Q: The target is a DUF2635 domain-containing protein from Thalassospira: MTNKVNVVPGKDGLKVRTENGARHIRPKGESVSLTSYYRRRIAAGDLKQVKDLPEETHEPDTPVAEEEVTLGSLLKTLDYSDQAQATEDGKPSLTYLSDILNRRVTRKEVDAALKEMEA

The starting nanobody, numbered sequentially like the target, is: QVQLVESGGGLVQAGGSLRLSCAASGNIRRMQAMGWYRQTPGSQRELVATIYYHEGRFAGNTNYVDSVKGRFTISGDNAKNTVYLQMSSLKPEDTAVYYCNLLARLEGRSRYRFYWGQGTQVTVSS

Predicted starting complex, target first:
Amino acid sequence: MTNKVNVVPGKDGLKVRTENGARHIRPKGESVSLTSYYRRRIAAGDLKQVKDLPEETHEPDTPVAEEEVTLGSLLKTLDYSDQAQATEDGKPSLTYLSDILNRRVTRKEVDAALKEMEA
Amino acid sequence: QVQLVESGGGLVQAGGSLRLSCAASGNIRRMQAMGWYRQTPGSQRELVATIYYHEGRFAGNTNYVDSVKGRFTISGDNAKNTVYLQMSSLKPEDTAVYYCNLLARLEGRSRYRFYWGQGTQVTVSS
């Protein structure tokens, strides 16, 4: 039921109030329910809808290392006993790999990756 | 933003035990897995143990590297977003820096990423 979208101010430094008026949308953006209020702000250019929020924060004192998920790195974590992650005949699930990697994964590329891991 | 707070490392005699903890917090939308990797100088990080989540809950499925099976146990506390690695019958070969690892998708993000803690040293003396 809830339609949530990621929004940022349309211009750097632009102050756009939240729907309840209690504060402004954070400069680095936030997730909001897509109500008529926010639709109007997006249509006017006061807010811009984005796919991913920016990484910028005001408090960068809790660093963790972040790493892209690759086919190889994901396969190293695979639980072959979990039917969501592996088929009954012991092969990595293409559906699982595709969901985590957010792209289509083929059996050929999985087979190639597994051969490299045996070395 | 994500925070991974590791604890429980240290120096222990061979045959002894340690329990590592890793608490995850932040704007996590979905958690897929948490676990532990270890690394010695000059080597790549090695997977040690993973515990899997299903729809934000501990699913009970776990995975271990062969060298620790029967000696290490990974478990999770859903209420605290915390995983534990109970390490028993420790050997000098288990000496390494142990890194907490989280496979998750954050609020406002469309893709899963790996997140790594800063590491905690485990030293097993003979």

A: All structures and binding changes here are computed predictions, unconfirmed by measurement.

Q: Tell me if p.Phe114Thr compromises binding.

A: Yes, predicted binding is severely compromised. In CDR3, Phe114 rests against target Val69, Ser73 and Thr77, and its backbone pairs with target Glu67. The mutant has no reliable pose, suggesting that threonine is too small or polar for this patch.

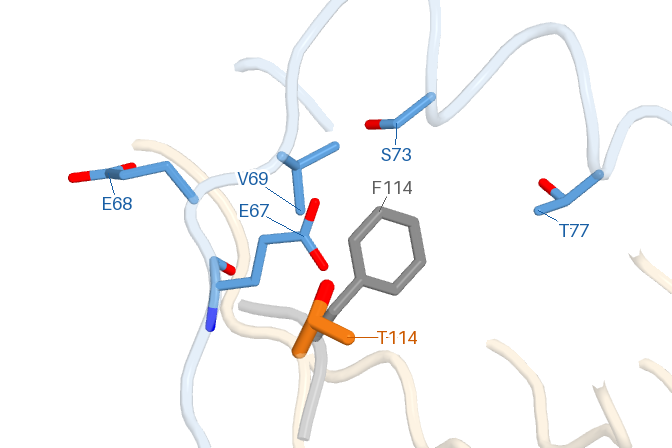
p.Phe114Thr overlaid near target Val69, Ser73 and Thr77, with the old side chain gray, the new orange and the target blue. Dashes in these pictures mark polar contacts in a single prediction; the discussion ignores those that don't recur across predictions.

Q: Comment on whether p.Tyr52Gln favours or disfavours binding.

A: It is predicted to do neither. CDR2's Tyr52 hydrogen-bonds to the target's Thr77 backbone and touches its Asp79 and Gln85. Glutamine bonds to Gln85 instead, and the pose shifts, gaining packing elsewhere but losing hydrogen bonds from binder Gly108 and Ser110. These changes may cancel.

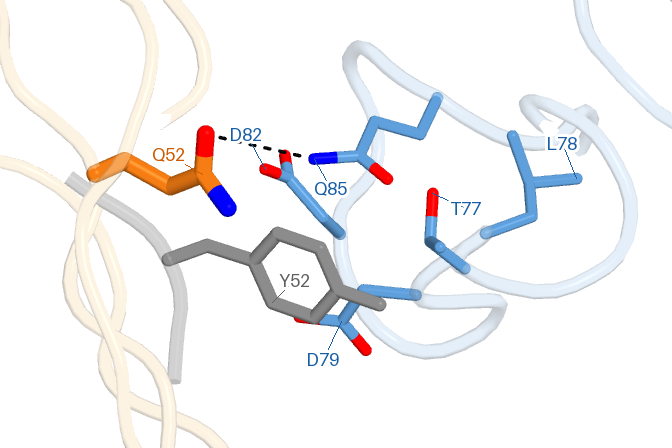
p.Tyr52Gln beside target Thr77, Asp79 and Gln85.

Q: Is p.Phe114Leu + p.Tyr115Glu predicted to be the better binder?

A: No, far worse, with no dependable pose. Leucine removes the ring lying on target Val69, while glutamate replaces a CDR3 tyrosine resting on target Glu66. Lost packing, charge repulsion or both could be responsible.

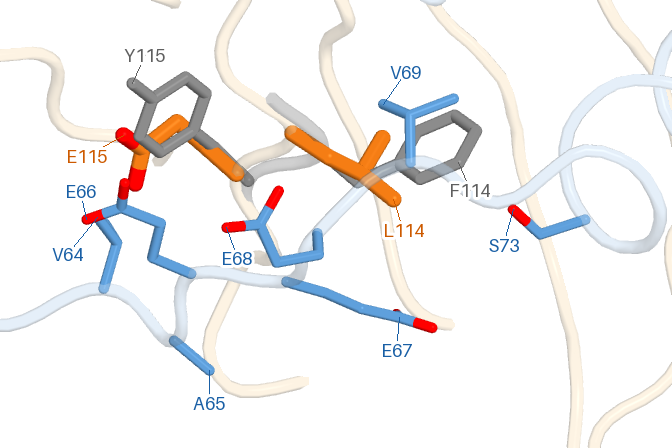
p.Phe114Leu + p.Tyr115Glu overlaid near target Glu66, Val69 and Ser73.

Q: Would ordering p.Arg113Gln + p.Tyr115Phe give me a better binder?

A: No, expect an equivalent one. CDR3's Arg113 trades salt bridges with target Glu66 and Glu68 for a hydrogen bond to Glu66, while Phe115 covers target Val64 and Glu66. Binder Gly108 and Ser110 again lose hydrogen bonds. Neither the arginine's charge nor the tyrosine's hydroxyl seems essential.

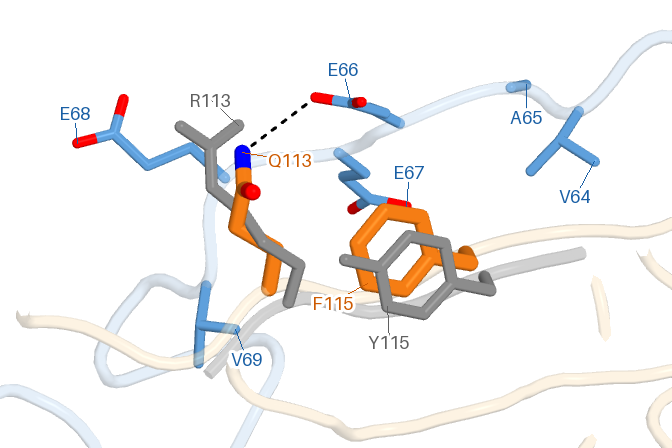
p.Arg113Gln + p.Tyr115Phe along target Val64, Glu66 and Glu68.

Q: Tell me if p.Leu103Met + p.Tyr115Glu compromises binding.

A: Yes, the predicted loss is large. CDR3's Leu103 normally contacts target Ile100, but this mutant cannot be placed reliably. Glu115 near target Glu66 is again a suspect, though its effect is not separated from methionine's.

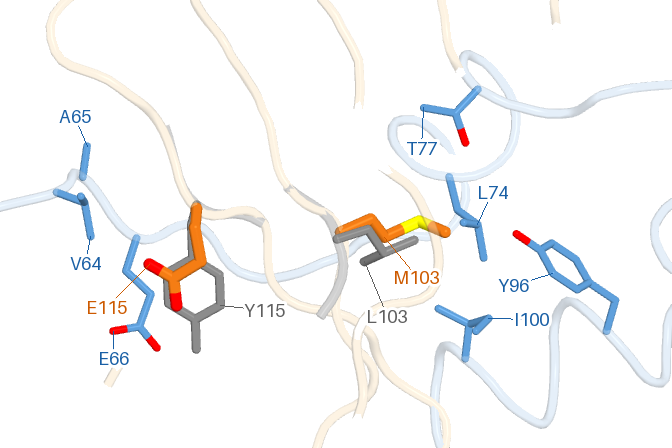
p.Leu103Met + p.Tyr115Glu overlaid near target Ile100 and Glu66.

Q: Does p.Ser110His + p.Tyr115Lys favour or disfavour binding?

A: It disfavours predicted binding. CDR3's Ser110 hydrogen-bonds to target Asp52, and Tyr115 lies against target Glu66. With no trustworthy pose for the mutant, the contacts cannot show which mutation hurts.

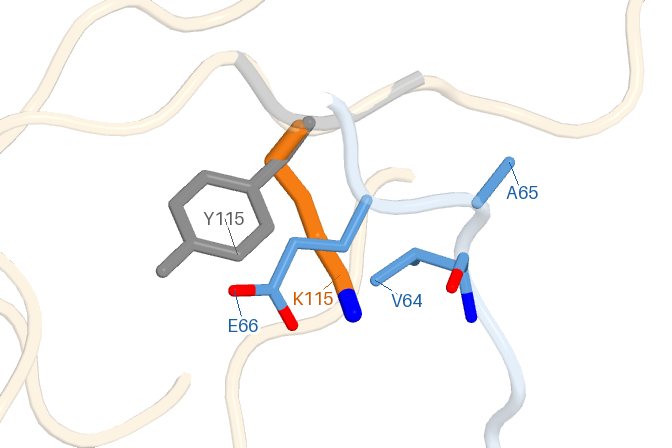
p.Tyr115Lys overlaid near target Val64, Ala65 and Glu66.

Q: Is p.Gln32Asn + p.Tyr112Phe predicted to be the better binder?

A: Yes, predicted better, and it replaces the starting design as the current lead. Asn32 in CDR1 and Phe112 in CDR3 both keep contact with target Ile100, and the shorter amide adds a hydrogen bond to target Tyr96. Binder Arg30 gains a salt bridge with target Asp99, while Ser110 loses its bonds to target Asp52. A closer fit to the target helix bearing Ile100 may explain the gain, but neither mutation can be credited alone.

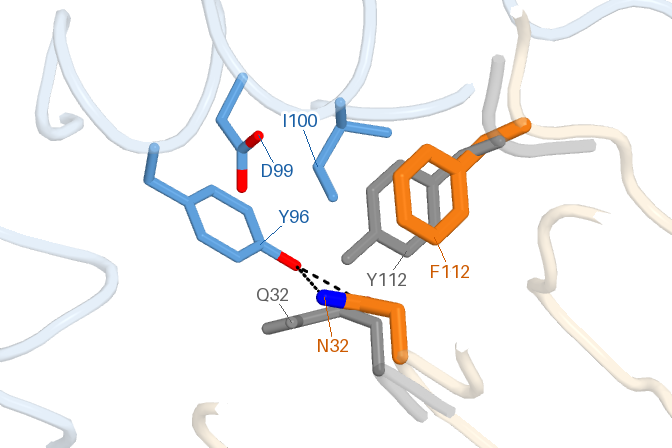
p.Gln32Asn + p.Tyr112Phe against target Tyr96, Asp99 and Ile100.

Q: Would ordering p.Asn27Tyr + p.Arg113Leu give me a better binder than I have now?

A: No, it is predicted to match the current lead. CDR1 position 27 makes no lasting target contact either way. Leu113 touches target Glu68 but cannot form a salt bridge with target Glu66; binder Arg109 picks that up, perhaps compensating.

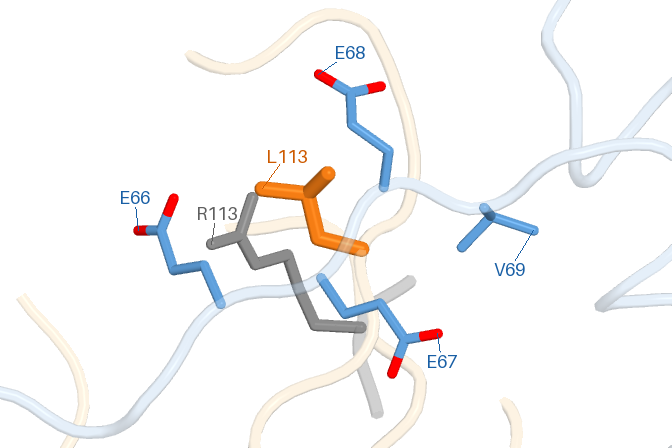
p.Arg113Leu beside target Glu66 and Glu68.

Q: Tell me if p.Met31Ile + p.Tyr52Trp compromises binding.

A: It doesn't; it strengthens predicted binding and becomes the current lead. Trp52 replaces the hydrogen bond to target Thr77 with packing and still meets target Asp79 and Gln85. CDR1 position 31 has no steady target contact before or after. The broader ring may help, or isoleucine may shape its loop.

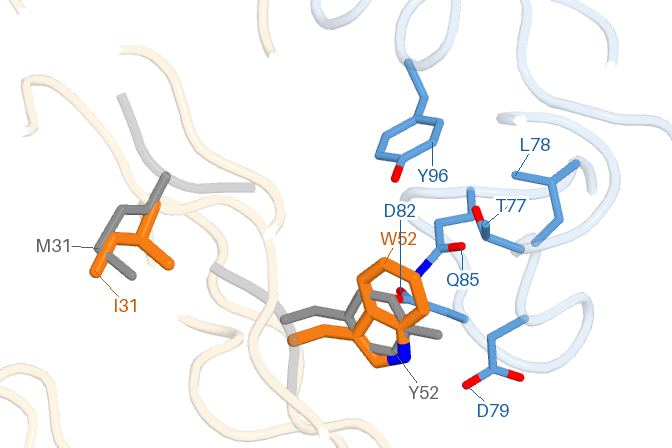
p.Met31Ile + p.Tyr52Trp with target Thr77, Asp79 and Gln85.

Q: Comment on whether p.Arg29Glu favours or disfavours binding.

A: Neither, by prediction. CDR1's Arg29 sits against the like-charged target Lys4. Glutamate removes that repulsion but only grazes the lysine, so this contact probably matters little.

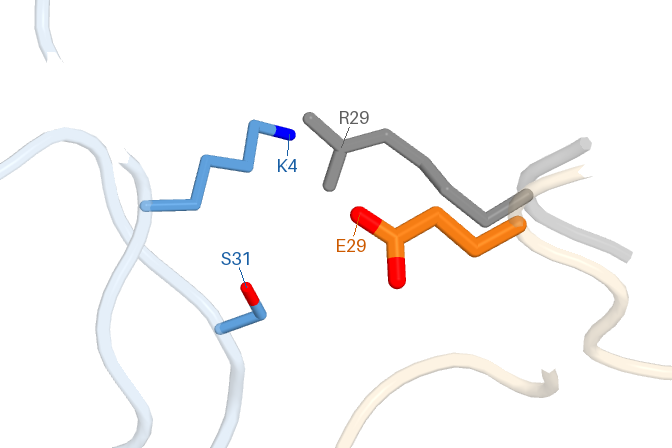
p.Arg29Glu near target Lys4 and Ser31.

Q: Is p.Asn32Glu + p.Trp52His predicted to be the better binder?

A: No, predicted worse. Glu32 touches target Tyr96 and Ile100 but loses asparagine's hydrogen bond. His52 bonds to target Gln85 and Tyr96 while giving up packing on target Thr77 and Asp79. This pair alone cannot tell us which exchange is costly.

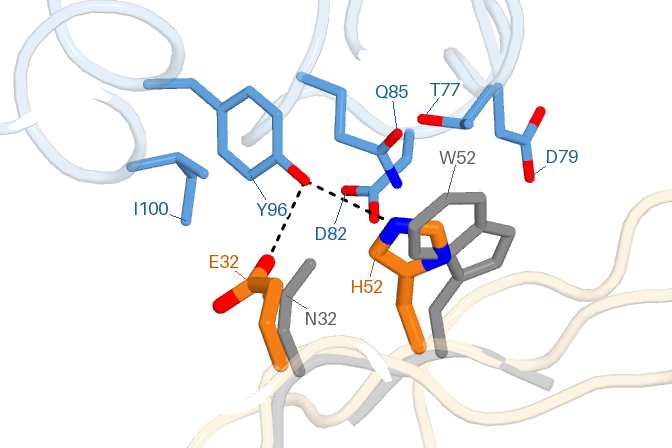
p.Asn32Glu + p.Trp52His near target Gln85, Tyr96 and Ile100.

Q: Would ordering p.Leu103Tyr give me a better binder?

A: No, expect a much worse one. In the current lead, Leu103 lightly brushes target Val69, Leu74 and Tyr96. The mutant finds no convincing pose, suggesting that this largely nonpolar space cannot take a bulky ring with a hydroxyl.

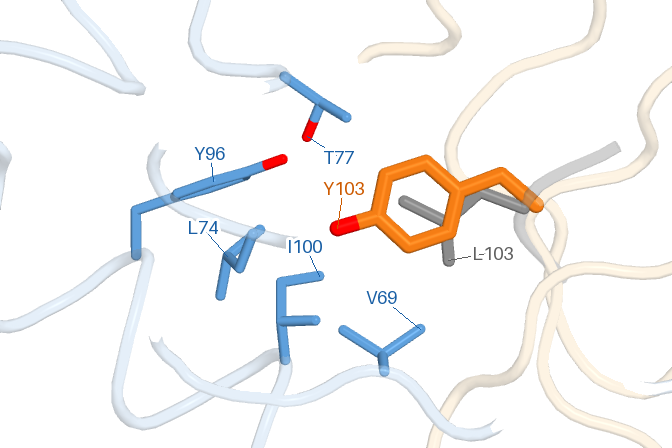
p.Leu103Tyr among target Val69, Leu74 and Tyr96.

Q: Tell me if p.Gly108Ser + p.Phe112Tyr compromises binding.

A: Yes, predicted binding weakens. CDR3's Gly108 makes backbone hydrogen bonds to target Asn6 and Leu53, which serine loses. Tyr112 still meets target Ile100, but binder Arg30 loses its salt bridge to target Asp99. Either mutation could contribute.

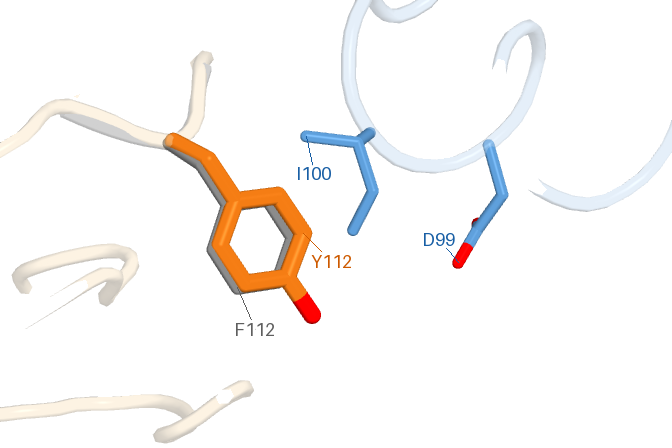
p.Phe112Tyr superimposed beside target Asp99 and Ile100.

Q: Does p.Trp52His alone favour or disfavour binding?

A: It is predicted to do neither. Histidine gives up packing on target Thr77 and Asp79 but hydrogen-bonds to target Gln85, and framework Asn61 gains contact with target Asp82. This points to Glu32, alone or combined with histidine, as the earlier pair's problem.

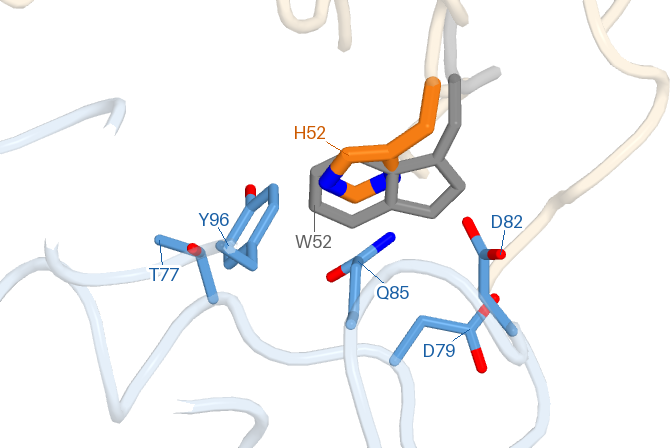
p.Trp52His beside target Thr77, Asp79 and Gln85.

Q: Is p.Tyr115Arg predicted to be the better binder?

A: No, predicted comparable. Arginine keeps the contacts with target Val64 and Glu66 and adds a salt bridge to the latter, without evident benefit. Positive charge here therefore seems unlikely to explain the earlier loss with p.Ser110His + p.Tyr115Lys.

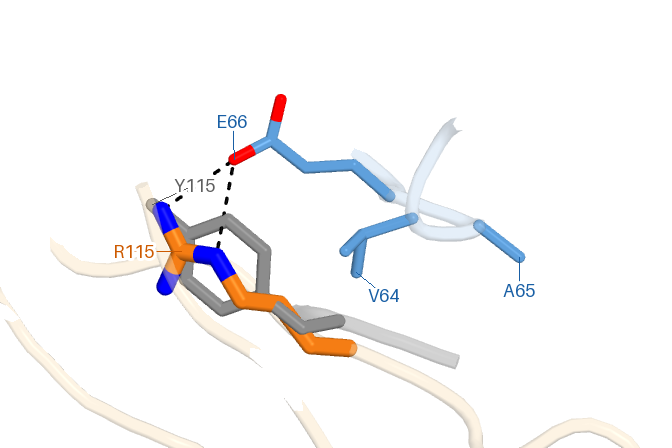
p.Tyr115Arg against target Val64 and Glu66.

Q: Would ordering p.Phe112Arg give me a better binder?

A: No, a far worse one is predicted. Phe112 leans on target Ile100, and with arginine no credible pose emerges. A charged group probably suits that hydrophobic contact poorly.

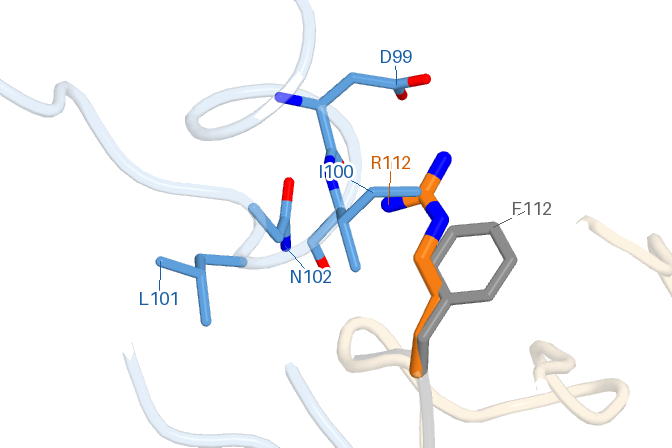
p.Phe112Arg overlaid near target Asp99, Ile100 and Leu101.

Q: Tell me if p.Gly108Glu + p.Arg111Ile compromises binding.

A: Yes, modelled binding is compromised. Glu108 loses glycine's backbone bonds to the target, while CDR3 position 111 makes only glancing contact either way. The pose shifts, and binder Ser110 loses a backbone bond to target Asn102. The loop may need glycine's flexibility, though no mutant isolates that.

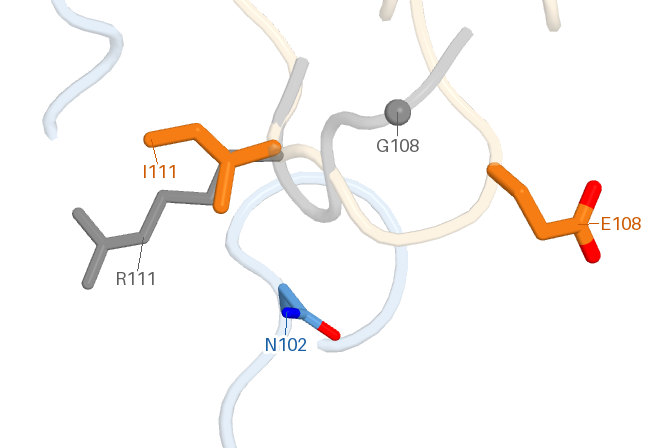
p.Gly108Glu + p.Arg111Ile superimposed near target Asn102.

Q: Comment on whether p.Trp52Thr favours or disfavours binding.

A: It favours predicted binding and becomes the current lead. Threonine leaves target Thr77 and Asp79 and hydrogen-bonds to target Gln85. Histidine does likewise without benefit, so that bond is not the whole explanation. Here the pose also shifts, with binder Asn32 and His54 settling against target Tyr96, and binder Asn61 against target Asp82. The smaller side chain may let its neighbours approach.

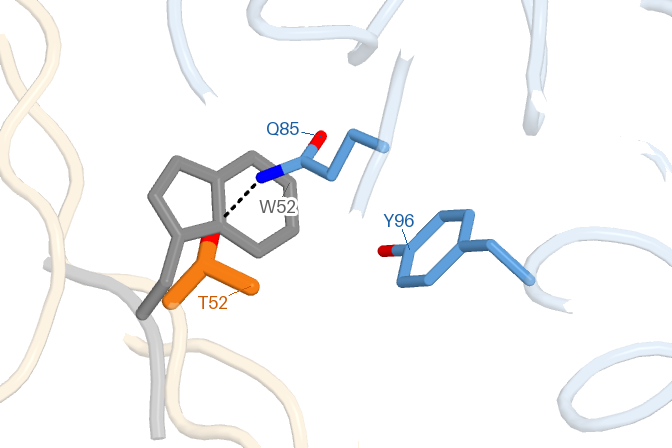
p.Trp52Thr superimposed beside target Gln85 and Tyr96.

Q: Which design is best overall?

A: The one carrying p.Met31Ile + p.Gln32Asn + p.Tyr52Thr + p.Tyr112Phe. It is predicted to bind far better than the start, with a confidently modelled interface: QVQLVESGGGLVQAGGSLRLSCAASGNIRRINAMGWYRQTPGSQRELVATITYHEGRFAGNTNYVDSVKGRFTISGDNAKNTVYLQMSSLKPEDTAVYYCNLLARLEGRSRFRFYWGQGTQVTVSS

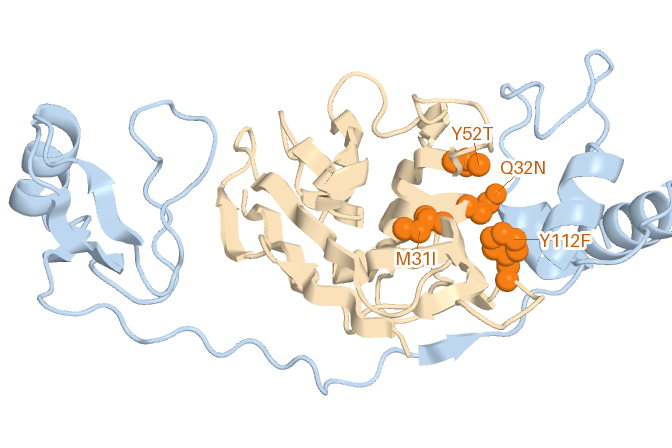
The final complex, with the target pale blue, the binder pale orange and the mutated side chains as orange spheres.

Q: What does this target want from a binder?

A: The predictions favour backbone pairing of binder Phe114 and Trp116 with the target strand from Ala65 to Glu67, with an aromatic ring at 114. Against target Ile100, they favour hydrophobic Leu103 and Phe112. Nearby, Asn32 supplies an amide for target Tyr96, and Arg30 a positive charge for target Asp99. At binder position 52, small, polar threonine does best, facing target Gln85 while binder His54 and Arg57 engage target Asp82.

Binder positions 27, 29 and 113 appear tolerant, and 115 accepts tyrosine, phenylalanine or arginine. The predictions argue against threonine at 114, tyrosine at 103 and arginine at 112. Less firmly, since the evidence comes from paired mutations, they also discourage glutamate at 32 or 115 and replacing Gly108.